# Mutating a minibinder against a response regulator domain

The starting design was a 79-residue minibinder that laid two helices against its target, a response regulatory domain-containing protein from Cytophagales. Nothing here was measured in the lab: the structures and the effects on binding are all computational predictions.

Target sequence: MSPTPIRCTLLVDDDPATNYLNRKLLQRLAVTGQVREALNGQEALHVLATSCTDPVAPACPDLIFLDVNMPVLNGFDFLAAYQQLPLARQQAIVIIMLTTSLHPADVARADALPVAGFLTKPLTAEKIAQVVQEHFGRANQER

Starting binder sequence: PPDSFYPPEEQRYRRFLRRAERALRQALAQGVSPQELLDNMDLIMDASEPGARRDPRMRRAFARLLRRYARRYARRYGQ

Modelled complex:
Amino acid sequence: MSPTPIRCTLLVDDDPATNYLNRKLLQRLAVTGQVREALNGQEALHVLATSCTDPVAPACPDLIFLDVNMPVLNGFDFLAAYQQLPLARQQAIVIIMLTTSLHPADVARADALPVAGFLTKPLTAEKIAQVVQEHFGRANQER
Amino acid sequence: PPDSFYPPEEQRYRRFLRRAERALRQALAQGVSPQELLDNMDLIMDASEPGARRDPRMRRAFARLLRRYARRYARRYGQ
């Protein structure tokens, strides 16, 4: 039984070491229940398709950290496909894009996409705390 | 030069180094201790390049990266 408002966090990054380190950080911070990982956008879509058939399941993500630059199906490709799924309208999944640098063109491109924000890599305790407060705090419980 | 310039086994080694160095930079920013990295060395090496943990050249390179990391960690988080 998780004492947090975040049941599951999905980490999407093509670098398995990045996913491992971010998982350890999330576990240390105890801000989420389950931590799931995907190595590309296609795996991420598969996780959602299999874990969110019951939207209240503990394995259905409430939060996604999504790397922008991935081979095969990058972060923007994932968002375009995700946007077409019924679950994108039925669920309030918070999606945070991660990038090595904030480029204005990428931020502008994301305006038409279902993202809650952008952060620079690497994730840190402070950045995660900001996401939790902004999107999962008591003030944000009204939706 | 780009990786395609090198033979495949050298391409693999150079890819391992880039990914391992990237992982260690992230770990430093996240405050991961040198002991935690040492305890998870095999996992981080294989995450950087499949099979790396069994490659003697890559193990020697990673050991050098860890010694450098320990000095950087002490400088940043120690007194």

On the binder's first helix, Arg22 formed a salt bridge with target Asp15, and Ala27 rested on target Leu21. Binder Gln26 hydrogen-bonded to the target's Thr18 and Asn22 while lying against Thr18, Leu21 and Pro122. One turn along, binder Gln30 reached both target Asn22 and the backbone of target Leu123, in a neighbouring loop.

The binder's second helix gathered around target Tyr20, offering it a hydrogen bond from Asn40 and nonpolar contact from Leu43 and Ile44. Binder Ala47 sat against the target's Pro16 and Ala17.

Each mutant was made from the best design so far, called the parent, and was compared with it.

## The helical face from target Ala17 to Leu21

Ser48Leu, on the binder's second helix, was predicted to be neutral. The serine had made no lasting contact with the target, whereas the leucine reached target Ala17. A salt bridge also appeared elsewhere, between binder Glu36 and target Arg28. These additions brought no clear advantage, and the starting design remained the parent.

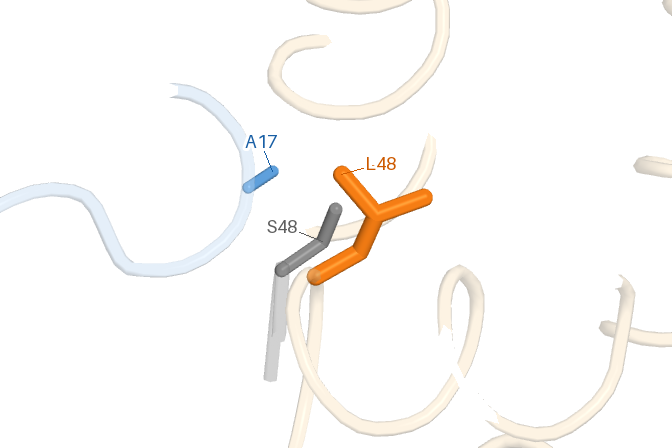
Ser48Leu beside target Ala17, with the old side chain in gray, the new one in orange and the target in blue. The close-ups each come from a single predicted structure, whose polar contacts are dashed; the text goes by what most predictions agree on, which may be fewer bonds.

With Ala23Met, predicted affinity was far lower. The alanine, on the first helix, had only grazed the target's Ala17 and Leu21, and methionine pressed against both. Extra nonpolar contact often helps, but a long side chain in a narrow gap may prevent the surrounding residues from seating properly.

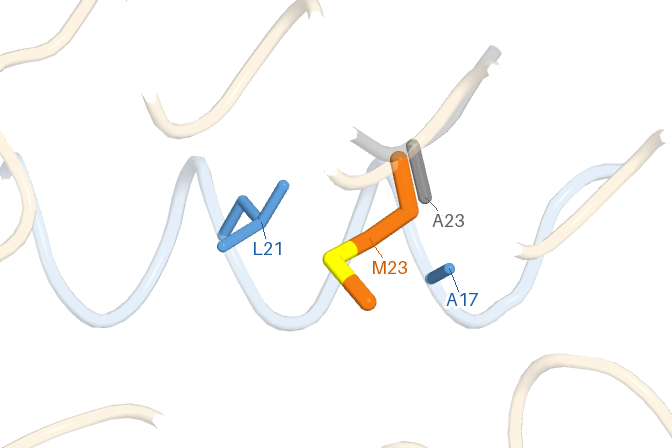
Ala23Met with target residues Ala17 and Leu21.

The Ile44Phe mutant was predicted to bind about as well as the parent and was not kept. Phenylalanine preserved the isoleucine's contact with target Tyr20 and extended to target Leu21. There was apparently room for an aromatic ring here, but little to gain from it.

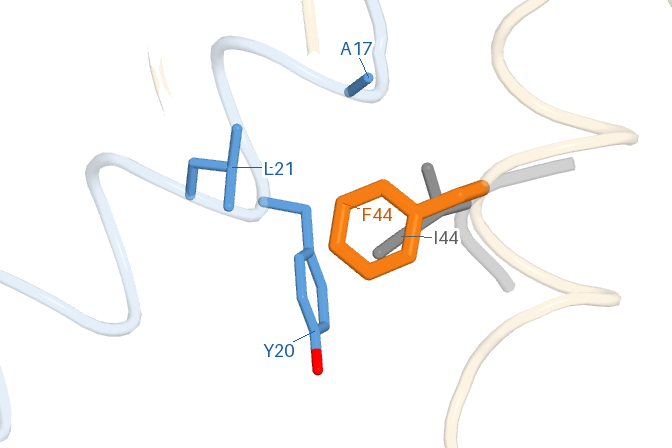
Ile44Phe near the target's Ala17, Tyr20 and Leu21.

## The end of the binder's first helix

Gln30Tyr was predicted to be strongly deleterious. Glutamine had hydrogen-bonded to target Asn22 and the backbone of target Leu123, leaned on target Leu25, and used its own backbone to bond with target Arg28. The tyrosine mutant could not be placed reliably on the target, so its contacts were unknown. A bulky ring probably could not stand in for a slender amide that both donates and accepts hydrogen bonds.

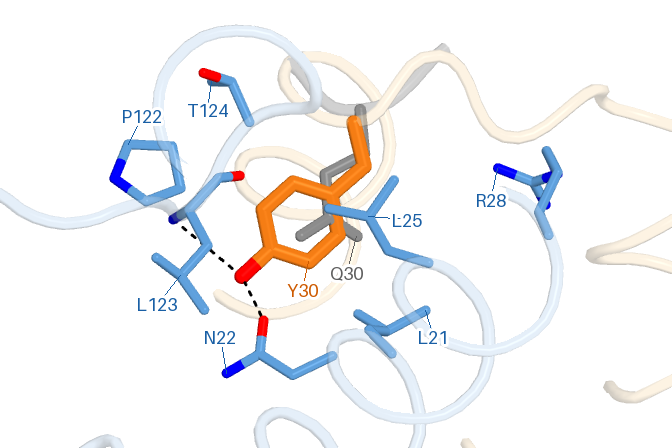
Gln30Tyr among target residues including Asn22, Leu25, Arg28 and Leu123.

Gly31Arg, in the adjoining binder loop, was predicted to be beneficial, and this mutant became the parent. Neither glycine nor arginine held a steady contact with the target in this comparison, so direct contacts did not explain the gain. Longer-range electrostatic attraction or a less flexible loop might have contributed.

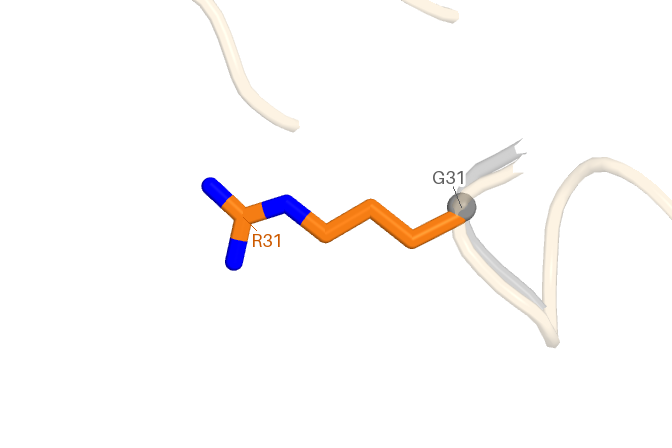
Gly31Arg, with no target residue close enough to be drawn.

## Around target Ala17

Ala23Pro was predicted to bind worse than the new parent. Proline settled against target Ala17 but gave up the alanine's faint contact with target Leu21. It also lacks the backbone NH that helps hold a helix together, so it may have distorted the stretch carrying binder Arg22 and Gln26.

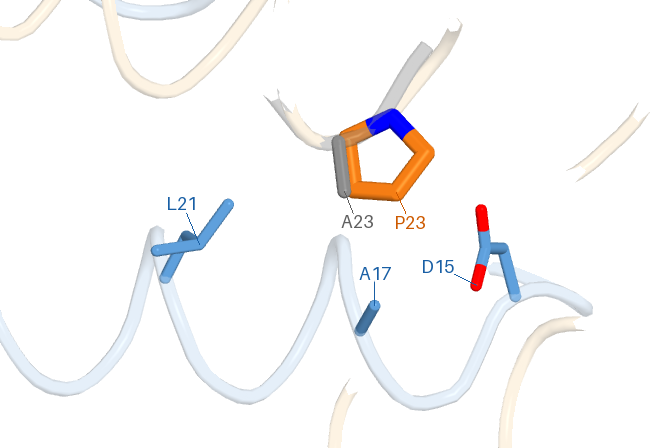
Ala23Pro with the target's Asp15, Ala17 and Leu21.

Ser48Leu, now made alongside Arg31, was again predicted to be neutral. As before, leucine touched target Ala17 where serine had no regular partner. That contact seemed to be worth little in either background, and the serine stayed.

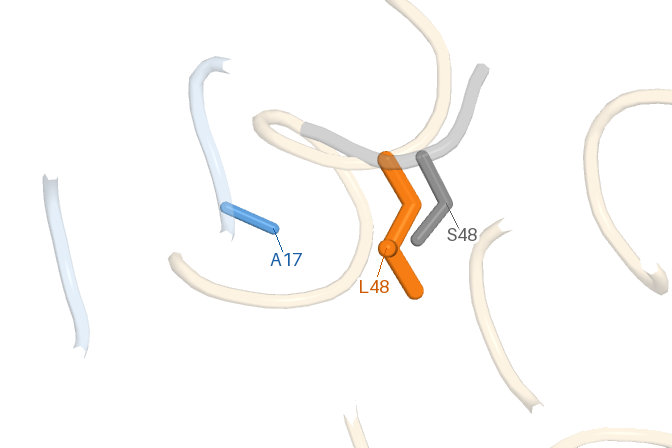
Ser48Leu next to target Ala17.

For Ala23Leu, the prediction was much worse binding. Leucine leaned on target Ala17, replacing the alanine's light touch on target Ala17 and Leu21. Meanwhile, binder Ala27 lost its contact with target Leu21, and binder Ala47 lost its contact with target Pro16. Losses on both binder helices suggested that the larger side chain acted as a wedge, which would also fit the methionine result.

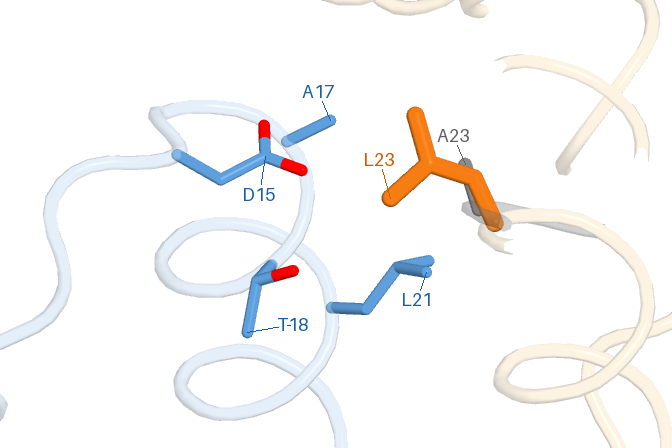
Ala23Leu amid target Asp15, Ala17, Thr18 and Leu21.

## Near target Arg28

Predicted affinity was far lower for Gln30Met. No dependable bound arrangement emerged to compare with the glutamine's links to target Asn22, Leu25, Arg28 and Leu123. Methionine is close to glutamine in size and flexibility but cannot reproduce its side-chain hydrogen bonds. Together with the tyrosine result, this pointed to the amide as the feature that mattered.

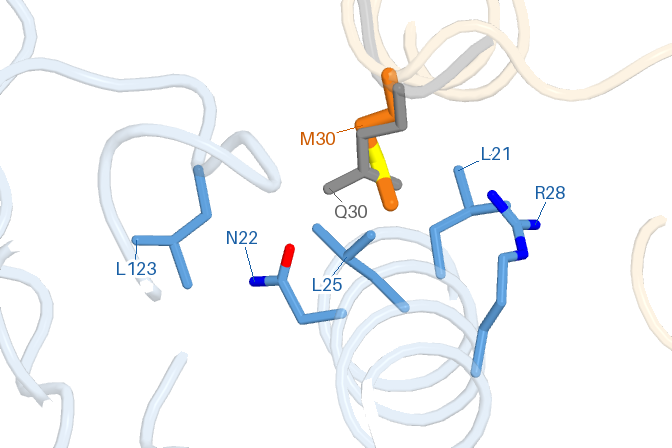
Gln30Met with the target's Leu21, Asn22, Leu25, Arg28 and Leu123.

Glu36Tyr, on the second helix, was predicted to be neutral. In the parent, the glutamate formed a salt bridge with target Arg28, while the tyrosine instead hydrogen-bonded to target Tyr20. One polar interaction seemed to compensate for the other, and the parent was retained.

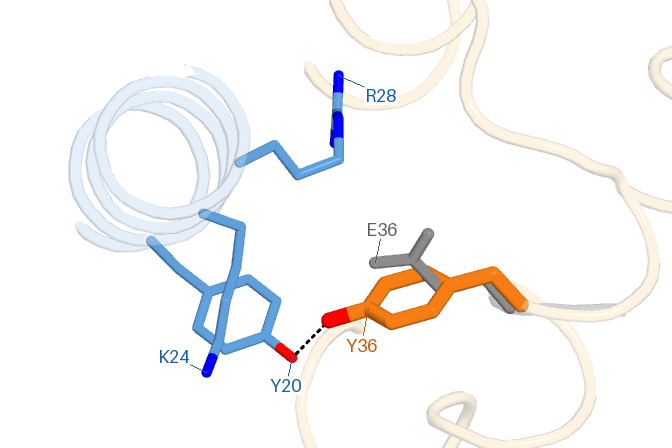
Glu36Tyr with target Tyr20, Lys24 and Arg28.

## The binder's second helix and the loop before it

The Ala47Lys mutant was predicted to bind better, and Lys47 joined Arg31 in the parent. Lysine lay against the same target residues as alanine, Pro16 and Ala17, so no new partner accounted for the gain. Its long hydrocarbon stem may have covered that small nonpolar patch more fully while leaving the charged tip in water.

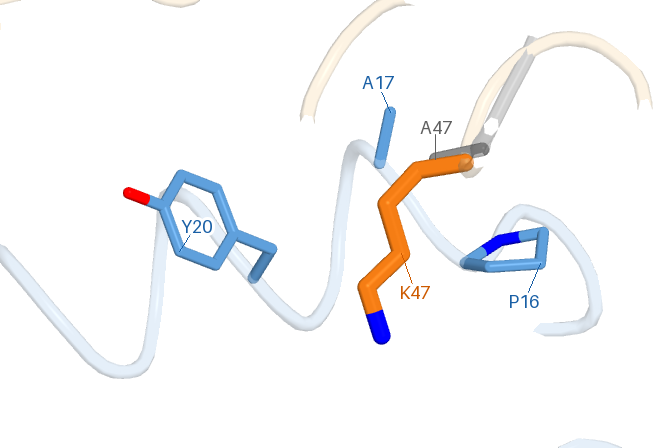
Ala47Lys beside the target's Pro16, Ala17 and Tyr20.

Ser33Leu left predicted affinity essentially unchanged and was set aside. Neither side chain at this binder loop position engaged the target consistently, so the added hydrophobic surface presumably had nothing to bury itself against.

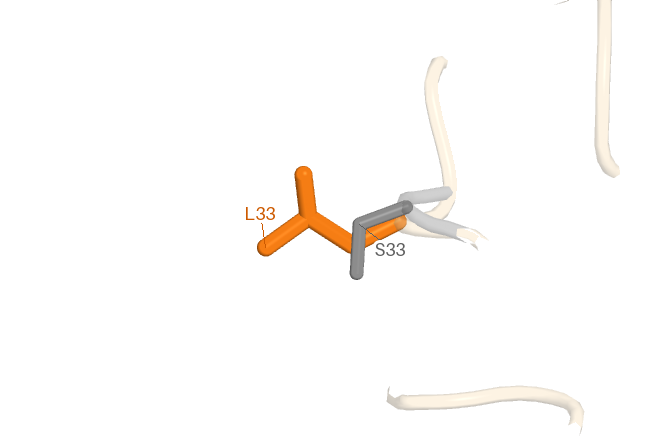
Ser33Leu, with no target residue near enough to appear.

Ile44Arg was predicted to be highly deleterious. Isoleucine had nestled against target Tyr20, but the arginine mutant's position on the target was too uncertain for contacts to be assigned. Since phenylalanine had been tolerated, bulk alone was a less likely cause than bringing a charge into a nonpolar contact.

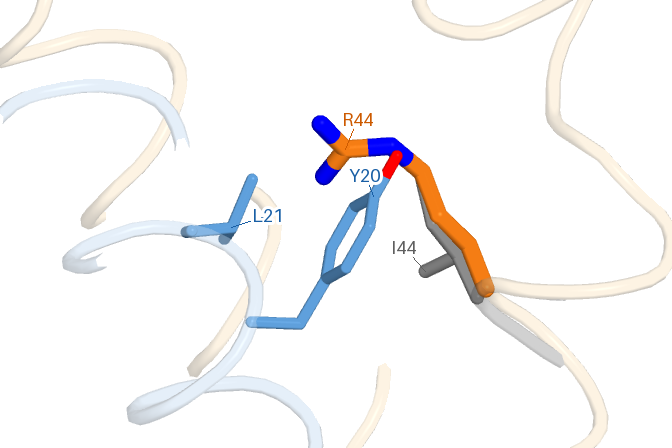
Ile44Arg laid onto the parent's pose, with target Tyr20 and Leu21.

Glu36Tyr, repeated in the parent carrying Lys47, was predicted to make little difference and was not adopted. It again exchanged the salt bridge to target Arg28 for a hydrogen bond to target Tyr20. This time binder Asn40 and Ile44 lost their hold on Tyr20, and binder Ala27 parted from target Leu21. The contacts did not reveal why so much rearrangement had so little effect.

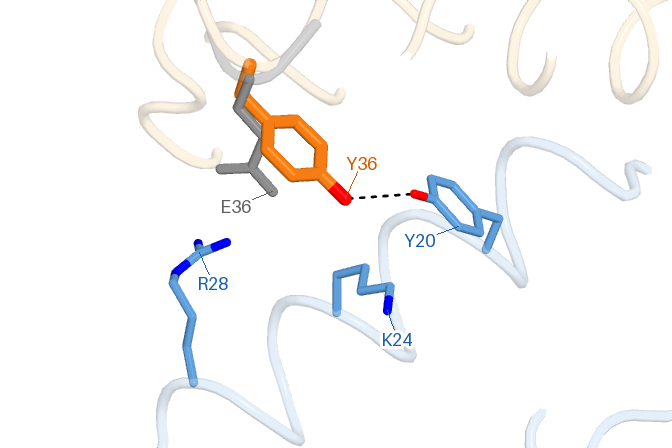
Glu36Tyr and the nearby target residues Tyr20, Lys24 and Arg28.

## The target surface from Pro16 to Asn22

Gln26Asp lowered predicted affinity. Glutamine had hydrogen-bonded to target Asn22 and to both the side chain and backbone of target Thr18, while fitting against the target's Thr18, Leu21 and Pro122. Aspartate kept only the Pro122 contact. It was probably too short to reach the same partners, and its carboxylate could not donate hydrogen bonds as an amide does.

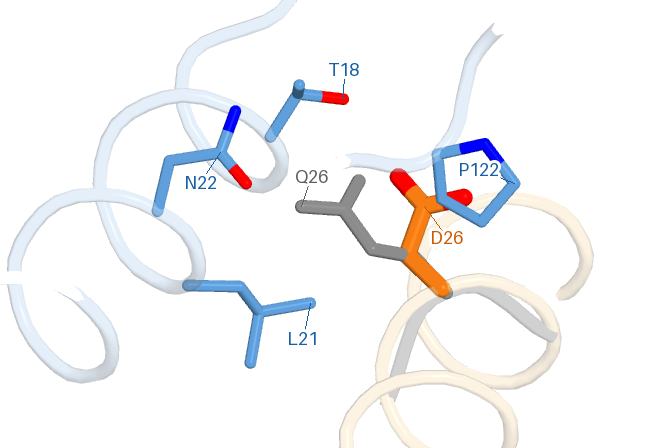
Gln26Asp with target Thr18, Leu21, Asn22 and Pro122.

Leu43Glu was predicted to be neutral, so the leucine stayed. Both side chains rested on target Tyr20. The tolerance for a charge suggested a partly exposed position, where glutamate's carbon stem could touch the ring while its carboxylate remained solvated.

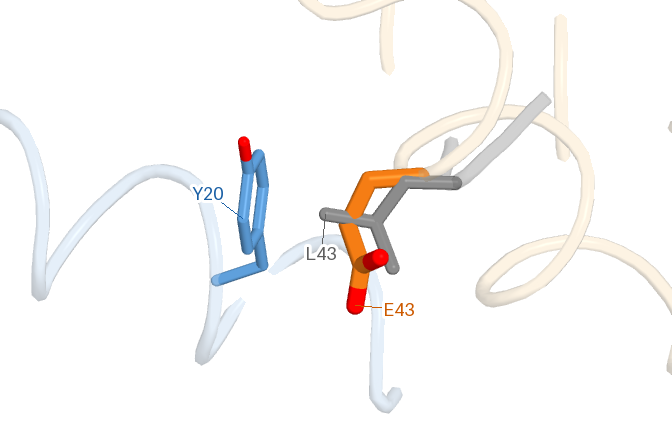
Leu43Glu beside target Tyr20.

With Ile44Leu, predicted affinity was about the same, and the parent stood. Leucine only brushed the target's Ala17 and Tyr20, whereas isoleucine had sat firmly on Tyr20. Considered alongside phenylalanine and arginine, this implied that nonpolar character mattered more here than exact shape.

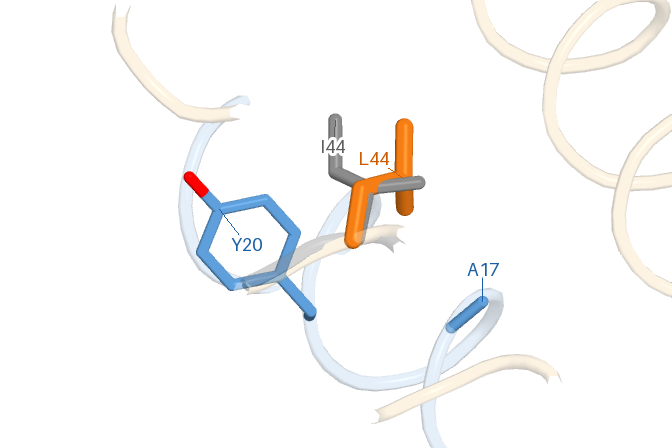
Ile44Leu with the target's Ala17 and Tyr20.

The Lys47Val mutant was predicted to bind much worse. Valine met target Pro16 and Ala17 just as lysine had, so the contacts left the drop unexplained. Valine branches close to the backbone and suits helices less well than either lysine or alanine, which may have made it an awkward fit.

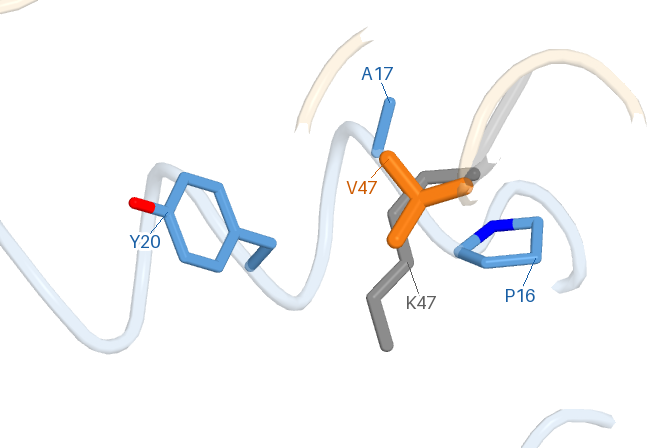
Lys47Val near target Pro16, Ala17 and Tyr20.

## The interface as a whole

The best design was Gly31Arg/Ala47Lys, which was predicted to bind far better than the starting design.

Final binder sequence: PPDSFYPPEEQRYRRFLRRAERALRQALAQRVSPQELLDNMDLIMDKSEPGARRDPRMRRAFARLLRRYARRYARRYGQ

Its interface was modelled with confidence and preserved the original contacts. Binder Glu36 paired with target Arg28, and binder Arg31 formed a salt bridge with target Glu126. The latter offered a possible reason for the arginine's benefit, though a tentative one, since it had not been a steady contact when the mutation was introduced.

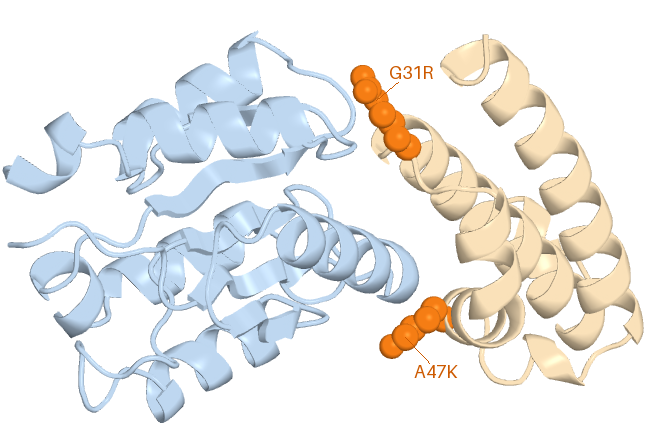
The final complex, with the target in pale blue, the binder in pale orange and the changed side chains, Arg31 and Lys47, as orange spheres.

For this target, the predictions favored glutamine at binder positions 26 and 30, where the amides could hydrogen-bond among the target's Thr18, Asn22 and Leu123 backbone. They favored a nonpolar side chain at binder position 44, next to target Tyr20, along with a small alanine at 23, lysine at 47 and arginine over glycine at 31. Binder Arg22, Ala27 and Asn40 also took part in the interface but were never varied, while the substitutions tried at 33, 36, 43 and 48 made little difference.

The predictions disfavored bulk or proline at binder position 23, loss of either glutamine's amide, arginine at 44 and valine in place of lysine at 47. Added hydrophobic contact alone did not raise predicted affinity, and where the helices seemed to fit most closely, it lowered it.